The target is a TonB C-terminal domain-containing protein from Acinetobacter.

Target sequence: MNYSKLLDTSNLIESDITTQTKNQTTENVAMEVNKKAETQIIVPSTKRDFVNKIHNAWSIPVGLSAQKATARIILTESGAVSSIILVNASDPMLKESIVQAVYSAAPFPMPSDPDARREARSFTASFTVK

Starting nanobody, numbered sequentially along the chain: EVQLVESGGGLVQAGDSLRLSCTASGRTLRYQPIAWFRQAPGKEREFVSVITMANGVSDYADSVRGRFSISADSAKNTVYLQMNSLKPEDTAVYYCAVDEDVGDREEVKRGRDAHWGQGTQVTVSS

Backbone model:
Amino acid sequence: MNYSKLLDTSNLIESDITTQTKNQTTENVAMEVNKKAETQIIVPSTKRDFVNKIHNAWSIPVGLSAQKATARIILTESGAVSSIILVNASDPMLKESIVQAVYSAAPFPMPSDPDARREARSFTASFTVK
Amino acid sequence: EVQLVESGGGLVQAGDSLRLSCTASGRTLRYQPIAWFRQAPGKEREFVSVITMANGVSDYADSVRGRFSISADSAKNTVYLQMNSLKPEDTAVYYCAVDEDVGDREEVKRGRDAHWGQGTQVTVSS
Repeated sequence: MNYSKLLDTSNLIESDITTQTKNQTTENVAMEVNKKAETQIIVPSTKRDFVNKIHNAWSIPVGLSAQKATARIILTESGAVSSIILVNASDPMLKESIVQAVYSAAPFPMPSDPDARREARSFTASFTVK
Repeated sequence: EVQLVESGGGLVQAGDSLRLSCTASGRTLRYQPIAWFRQAPGKEREFVSVITMANGVSDYADSVRGRFSISADSAKNTVYLQMNSLKPEDTAVYYCAVDEDVGDREEVKRGRDAHWGQGTQVTVSS
């Protein structure tokens, strides 16, 4: 039920304008909060799905010692790979395998919401050789 | 080690077009961003355009966006820069650049640890 119509049964123009303005402002704030809440829920699950997709595509090279590496991945708005930044990865075979896994997993399915899509463009994936 | 060879430069009139080529040898550069830079007399080298052969993802400096187009032929290990609507301020030596160990396009655009070609001169007369 729209409270602004019930309140608007009162008689002054300033009261009606204030009530309508408050109700429109409240509706706009509620819409903004709902958008932020959707982004806060959708983006972490989207990034987790991206990381899982990469891990499923990763072929661990034979003969590597135990080590860990991290990749920061930057995507275009369409989910294509724009950049791969490797951290703590010095072995060339490990580096190449990670790069190949990320490109093999691409393109990444992006959220339709523009704010969620923008935030999902940058994410981190960890790689462990045991 | 990778070697890069630029070609296609020359003397042209304002409004003309040129197509530059950058051919890599010694290694296939599928996943590494490959960039064009230019250096006008008395100026620092500046970024022009970048592409990754694996997926064709590209970017441009604002000064050339809409006039220049970058492309690649992975079978020839070659990157092209199509330069249209040339202006006198486009006069420069054009270089291609790659960092074999870097997949970070923003780092290649900075040009710090890149392998460079010898360059090709482009001169645009008014």

All structures here, and all verdicts on whether a mutation strengthens, weakens or preserves binding, come from computation rather than measurement.

## Step 1: A54N

In summary, A54N is a large predicted setback. In the template, the best design so far, A54 of CDR2 rests against Y103 on a target helix. With asparagine there, the binder has no reliably modelled position on the target. The longer, polar side chain may fit poorly where a methyl group meets an aromatic ring.

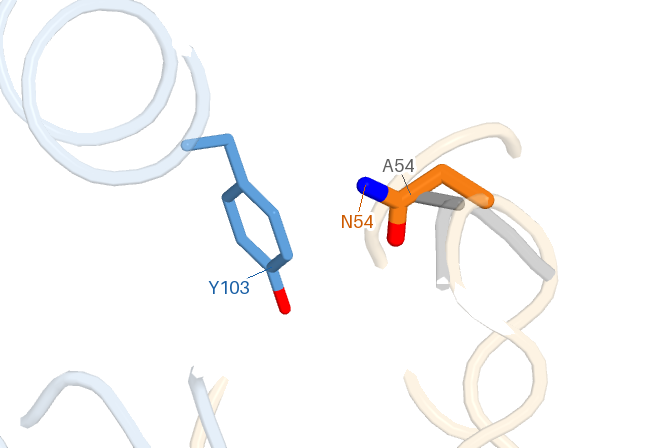
A54N laid onto the template's pose, with the old side chain in gray, the new one in orange and target Y103 in blue. Dashes in these pictures mark polar contacts in a single prediction; the discussion ignores those that don't recur across predictions.

## Step 2: Y31L

With Y31L, the binder is predicted to bind much less readily. Y31 in CDR1 lies against V99 and Y103 of the target helix. Leucine keeps these contacts and adds target Q100, but the backbone hydrogen bond from binder R105 to target S83 disappears. A broad aromatic ring may seat the binder better than a branched aliphatic group does.

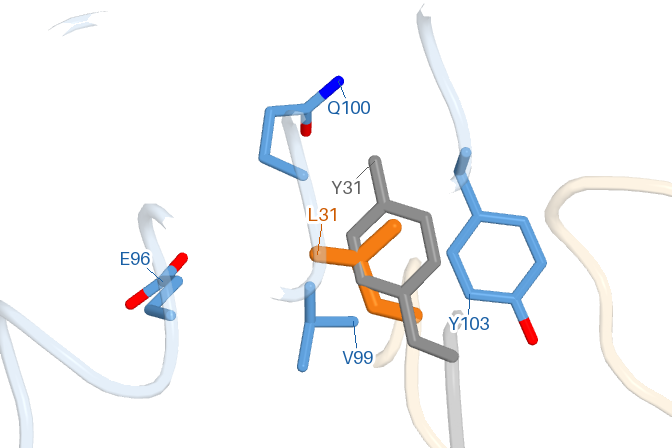
Y31L shown with target E96, V99, Q100 and Y103.

## Step 3: V102S

Here is what V102S does: it raises predicted affinity. Neither valine nor serine at this CDR3 position makes lasting contact with the target, so contacts do not explain the gain. A small polar residue might suit the loop's shape or its exposure to solvent. V102S is carried forward in the new template.

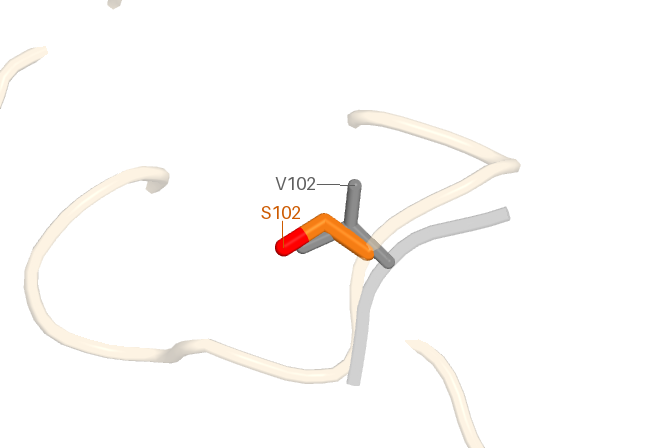
V102S, with no target residue near enough to be drawn.

## Step 4: T52S

When T52S enters the template, predicted binding declines sharply. T52 in CDR2 only grazes target Y103, yet the serine variant cannot be placed on the target with confidence. Serine keeps the hydroxyl and loses just a methyl group, which suggests that threonine's branched shape helps support the loop.

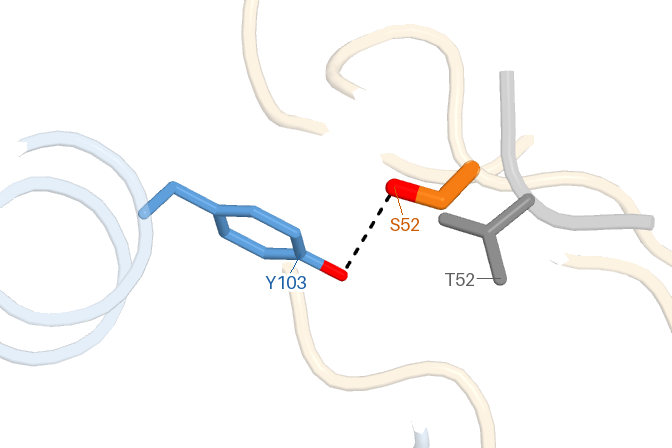
T52S shown with target Y103.

## Step 5: R105Y

The R105Y variant is expected to lose much of its affinity. In the current template, R105 of CDR3 hydrogen-bonds to S82 on a target strand and uses its backbone to bond to target S83. Tyrosine leaves the binding arrangement uncertain. Its rigid ring may be hard to accommodate beside the strand, where arginine can bend.

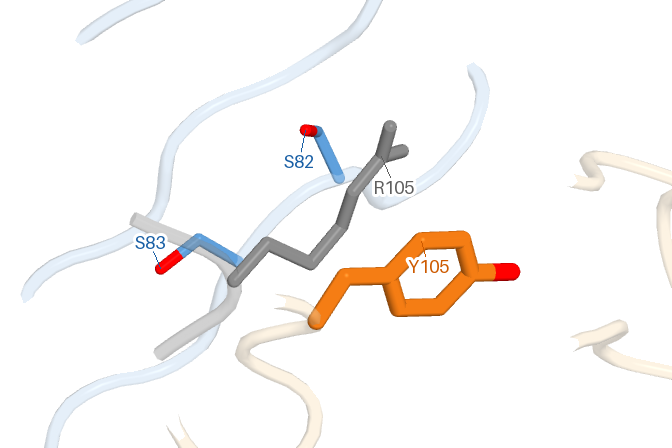
R105Y shown with target S82 and S83.

## Step 6: R105I

R105I amounts to a neutral change in predicted binding. Isoleucine gives up the hydrogen bond to target S82 but keeps the backbone bond to S83, and binder D104 gains its own bond to that same serine. Arginine's charge thus appears dispensable, although the new bond may be compensating. The template keeps R105.

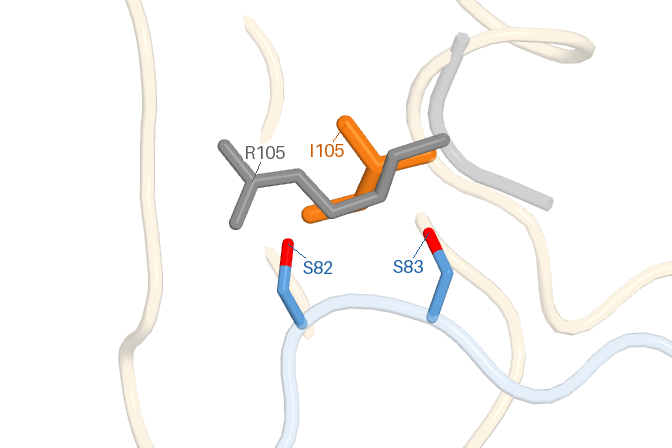
R105I shown with target S82 and S83.

## Step 7: N55G

Carrying N55G, the binder is predicted to engage the target far less readily. N55 in CDR2 hydrogen-bonds to the backbone of V81 in a target loop and, in this template, also leans on target Y103. Glycine has no side chain for either job and may loosen CDR2 as well. No dependable model of the complex emerges.

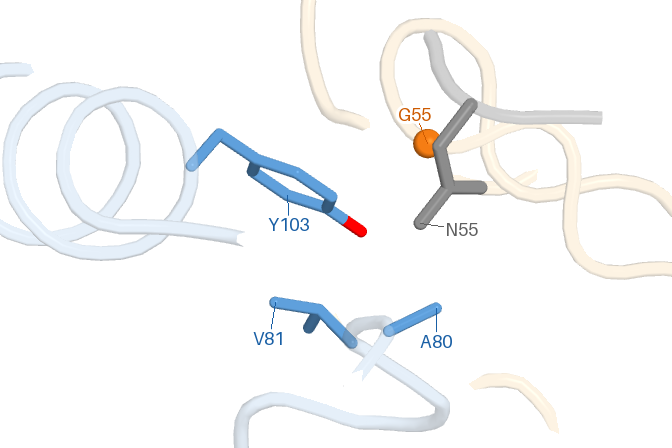
N55G shown with target A80, V81 and Y103.

## Step 8: N55L

The effect of N55L is to lower predicted affinity steeply. Leucine is close to asparagine in size, but its side chain cannot hydrogen-bond to the backbone of target V81, and the binder again lacks a well-defined placement. Together with the glycine result, this suggests that the polar amide matters and that filling the space is not enough.

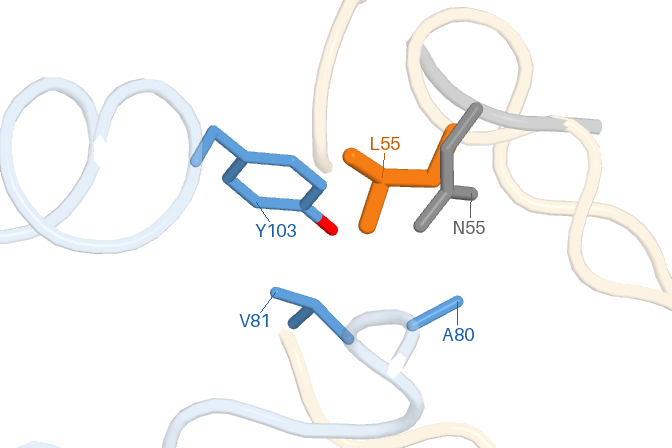
N55L laid onto the template's pose, with target A80, V81 and Y103.

## Step 9: G103I

Once G103I is introduced, modelled binding falls a long way. G103 in CDR3 pairs with target I84 through a backbone-to-backbone hydrogen bond. Isoleucine preserves it and adds packing against target I84, L86 and V99, while binder Y31 loses touch with target Q100.

Hydrophobic contact with such a patch would usually help, so the new contacts do not account for the drop. Isoleucine branches right beside the backbone and may strain the loop or nudge the binder out of position.

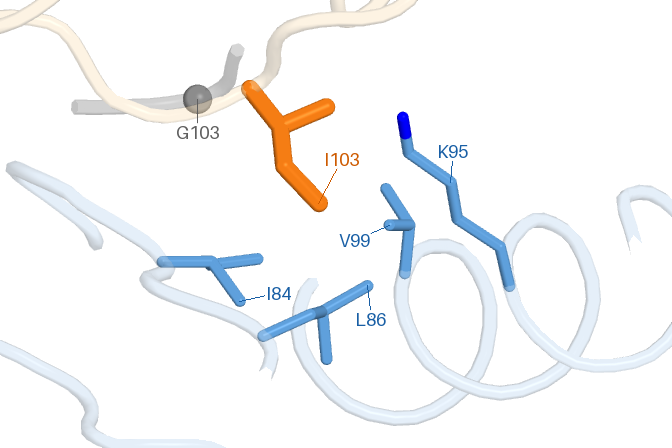
G103I shown with target I84, L86, K95 and V99.

## Step 10: T52K

The T52K variant is predicted to lose a great deal of affinity. A long, charged lysine replaces the threonine that brushes target Y103, and no convincing bound arrangement is found. Since both shrinking and lengthening this residue do badly, the position probably needs a close steric fit.

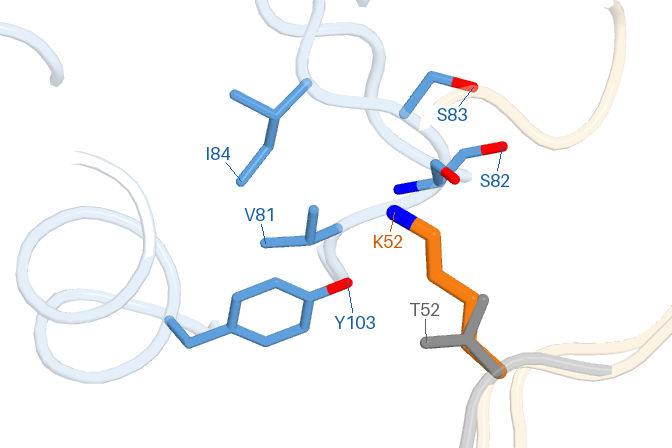
T52K laid onto the template's pose, with target V81, S82, S83, I84 and Y103.

## Step 11: Y31W

The predicted verdict on Y31W is a major setback. In this template, tyrosine lies against target V99, Q100 and Y103, whereas tryptophan retains V99 and Y103 but not Q100. That modest difference hardly explains so large a fall. The wider ring may sit less comfortably on the helix with the binder in its present form.

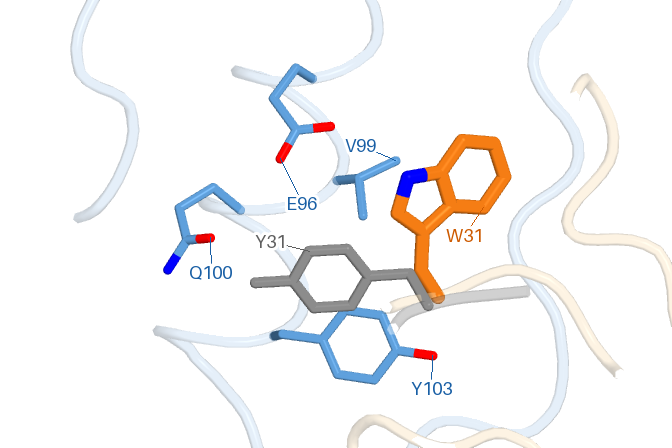
Y31W shown with target E96, V99, Q100 and Y103.

## Step 12: D104I

With D104I in place, the binder is expected to bind far less readily. D104 in CDR3 rests against I85 on the target strand, so a hydrophobic replacement looks chemically reasonable. Yet the variant has no trustworthy placement. Branching near the backbone, or the loss of aspartate's polar group, may disturb the loop where it meets the strand.

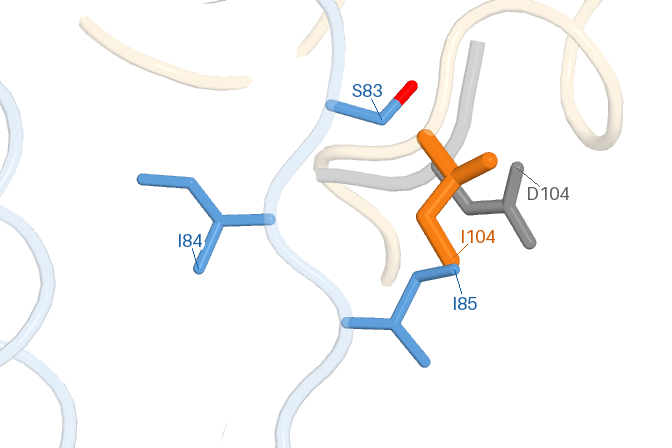
D104I laid onto the template's pose, with target S83, I84 and I85.

## Step 13: D104Y

What D104Y does here is cut predicted affinity heavily. Tyrosine lies against target I85 just as aspartate does, so the contacts offer no clear explanation. In this template, the neighbouring glycine may leave CDR3 flexible and easily unsettled by changes at binder position 104.

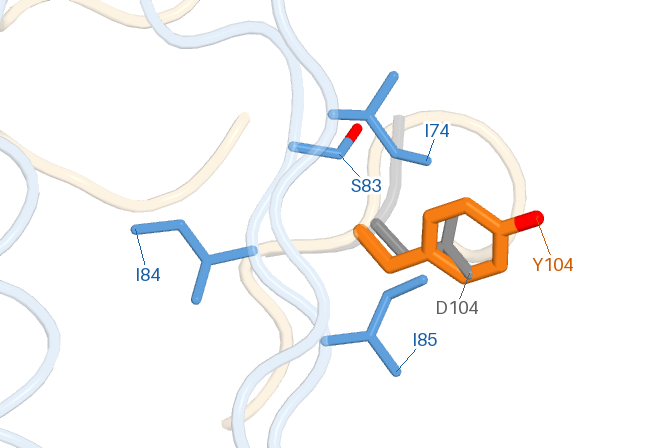
D104Y shown with target I74, S83, I84 and I85.

## Step 14: G103Y

When G103Y is introduced, predicted binding improves. The binder's new tyrosine keeps the backbone hydrogen bond to target I84 and settles against target I84, L86 and V99, spanning strand and helix. Elsewhere, binder T52 now packs against the target's own Y103, and binder D104 gains a hydrogen bond to target S83.

Isoleucine reaches the same patch in step 9 and fares far worse, so hydrophobicity alone is unlikely to be the reason. A flat ring, with no branch beside the backbone, may cover the patch while letting its neighbours sit closer. G103Y joins V102S in the template.

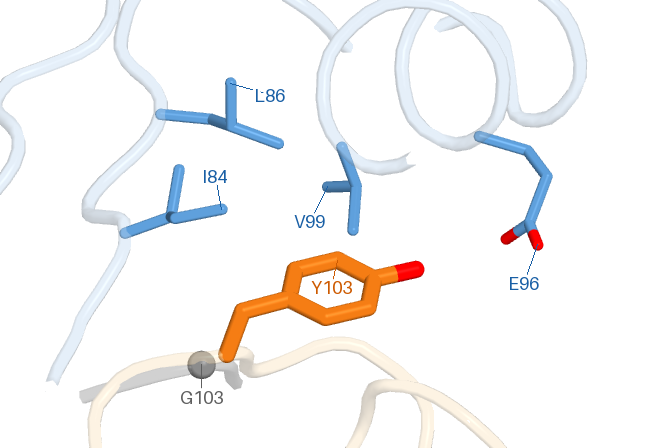
G103Y shown with target I84, L86, E96 and V99.

## Step 15: Y31W

This time, the Y31W variant is expected to keep roughly the template's affinity. Tyrosine now contacts target V99 and Y103, and tryptophan adds Q100 without evident benefit. The same mutation is very costly in step 11, and only G103Y separates the two templates. A better anchored CDR3 may make the larger ring tolerable. The template retains Y31.

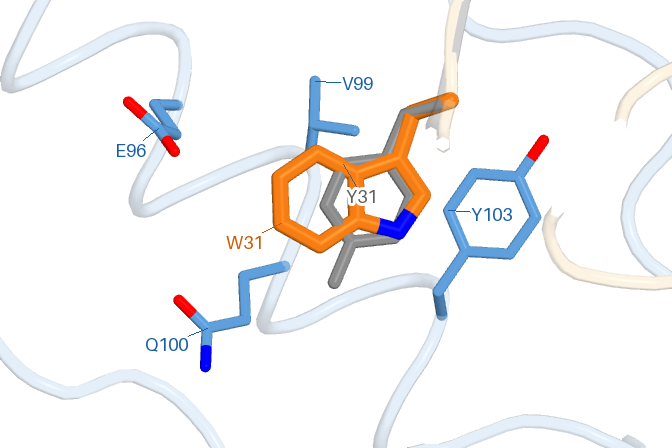
Y31W shown with target E96, V99, Q100 and Y103.

## Step 16: D104L

D104L comes out as a predicted setback. Aspartate now both hydrogen-bonds to target S83 and rests on I85, and leucine keeps only the I85 contact. The lost bond may contribute, with leucine's branched shape perhaps offering too little in return along the strand. D104 stays.

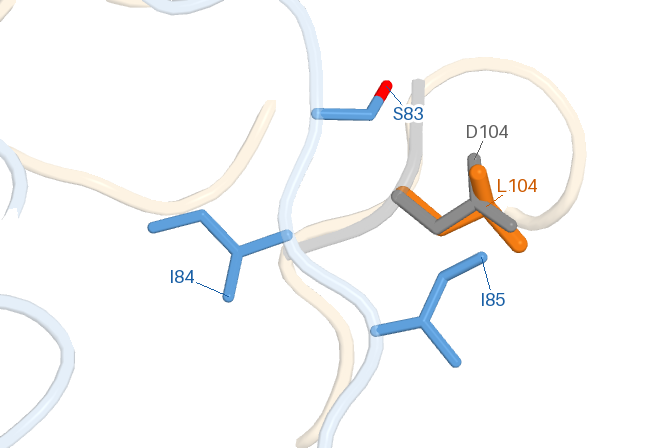
D104L shown with target S83, I84 and I85.

## Step 17: R105N

Bearing R105N, the binder is predicted to bind about as before. In this template, arginine packs against target S82 and bonds through its backbone to S83. Asparagine loses the packing and keeps the bond. As with isoleucine, the backbone interaction seems to be what counts, provided the side chain fits. The template is unchanged.

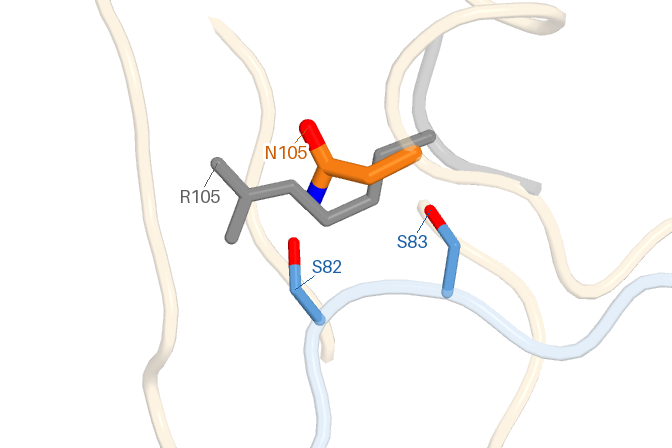
R105N shown with target S82 and S83.

## Step 18: D104Y

In this template, D104Y leaves predicted affinity essentially unchanged. Like leucine, tyrosine loses the hydrogen bond to target S83 and keeps contact with I85, so that bond cannot be the whole explanation for step 16. A broad ring may compensate better than leucine does. The contrast with step 13 again suggests that G103Y makes the interface more forgiving. D104 is retained.

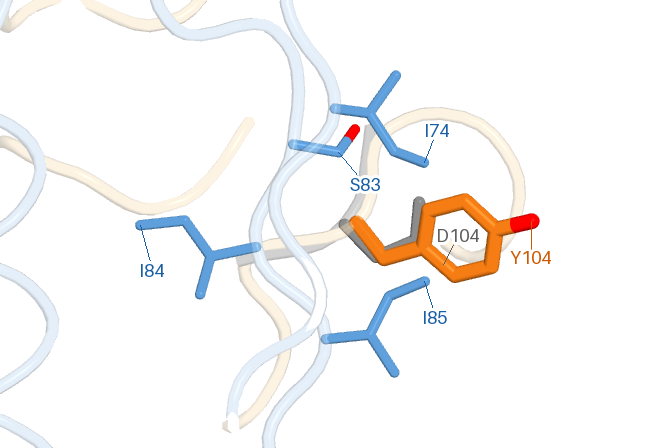
D104Y shown with target I74, S83, I84 and I85.

## The final design

The best design overall is V102S + G103Y. Its predicted binding is far better than that of the starting nanobody, and its interface is modelled with confidence.

Final sequence: EVQLVESGGGLVQAGDSLRLSCTASGRTLRYQPIAWFRQAPGKEREFVSVITMANGVSDYADSVRGRFSISADSAKNTVYLQMNSLKPEDTAVYYCAVDEDSYDREEVKRGRDAHWGQGTQVTVSS

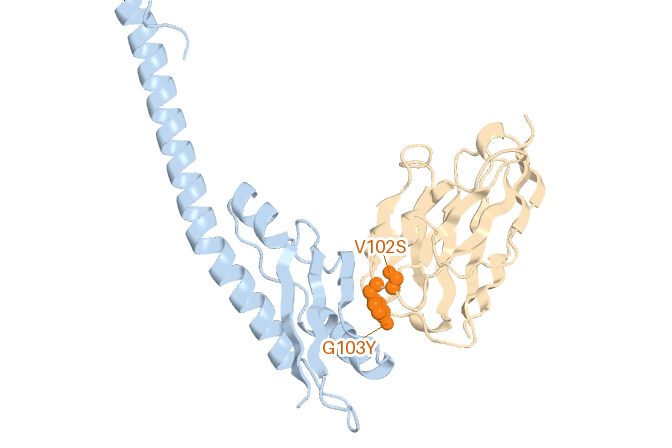
The whole final complex, with the target in pale blue, the binder in pale orange and the side chains that differ from the start as orange spheres.

## What the target wants

The predictions favor a binder that holds the target's S82 to L86 strand and the nearby helix together. CDR3 supplies backbone hydrogen bonds from position 103 to target I84 and from position 105 to target S83. Tyrosine at binder 103 also covers target I84, L86 and V99, whereas isoleucine is strongly disfavored. Serine is preferred to valine at binder 102, despite making no steady contact.

At binder 104, aspartate is the safest choice, meeting target S83 and I85. Isoleucine and leucine are disfavored in the templates tested, and tyrosine is tolerated only alongside G103Y. Binder 105 accepts arginine, isoleucine or asparagine, but tyrosine scores a large predicted loss.

Against the helix, the predictions favor an aromatic residue at binder 31, on target V99 and Y103. Tyrosine suits each template, tryptophan matches it only with G103Y, and leucine does poorly. CDR2 is best left intact, with compact T52 and A54 against target Y103 and the amide of N55 bonded to the backbone of target V81. Binder V57, which rests on target T76, is untested. Avoid resizing the CDR2 residues around target Y103, removing the N55 amide, or adding hydrophobic bulk without regard to its shape.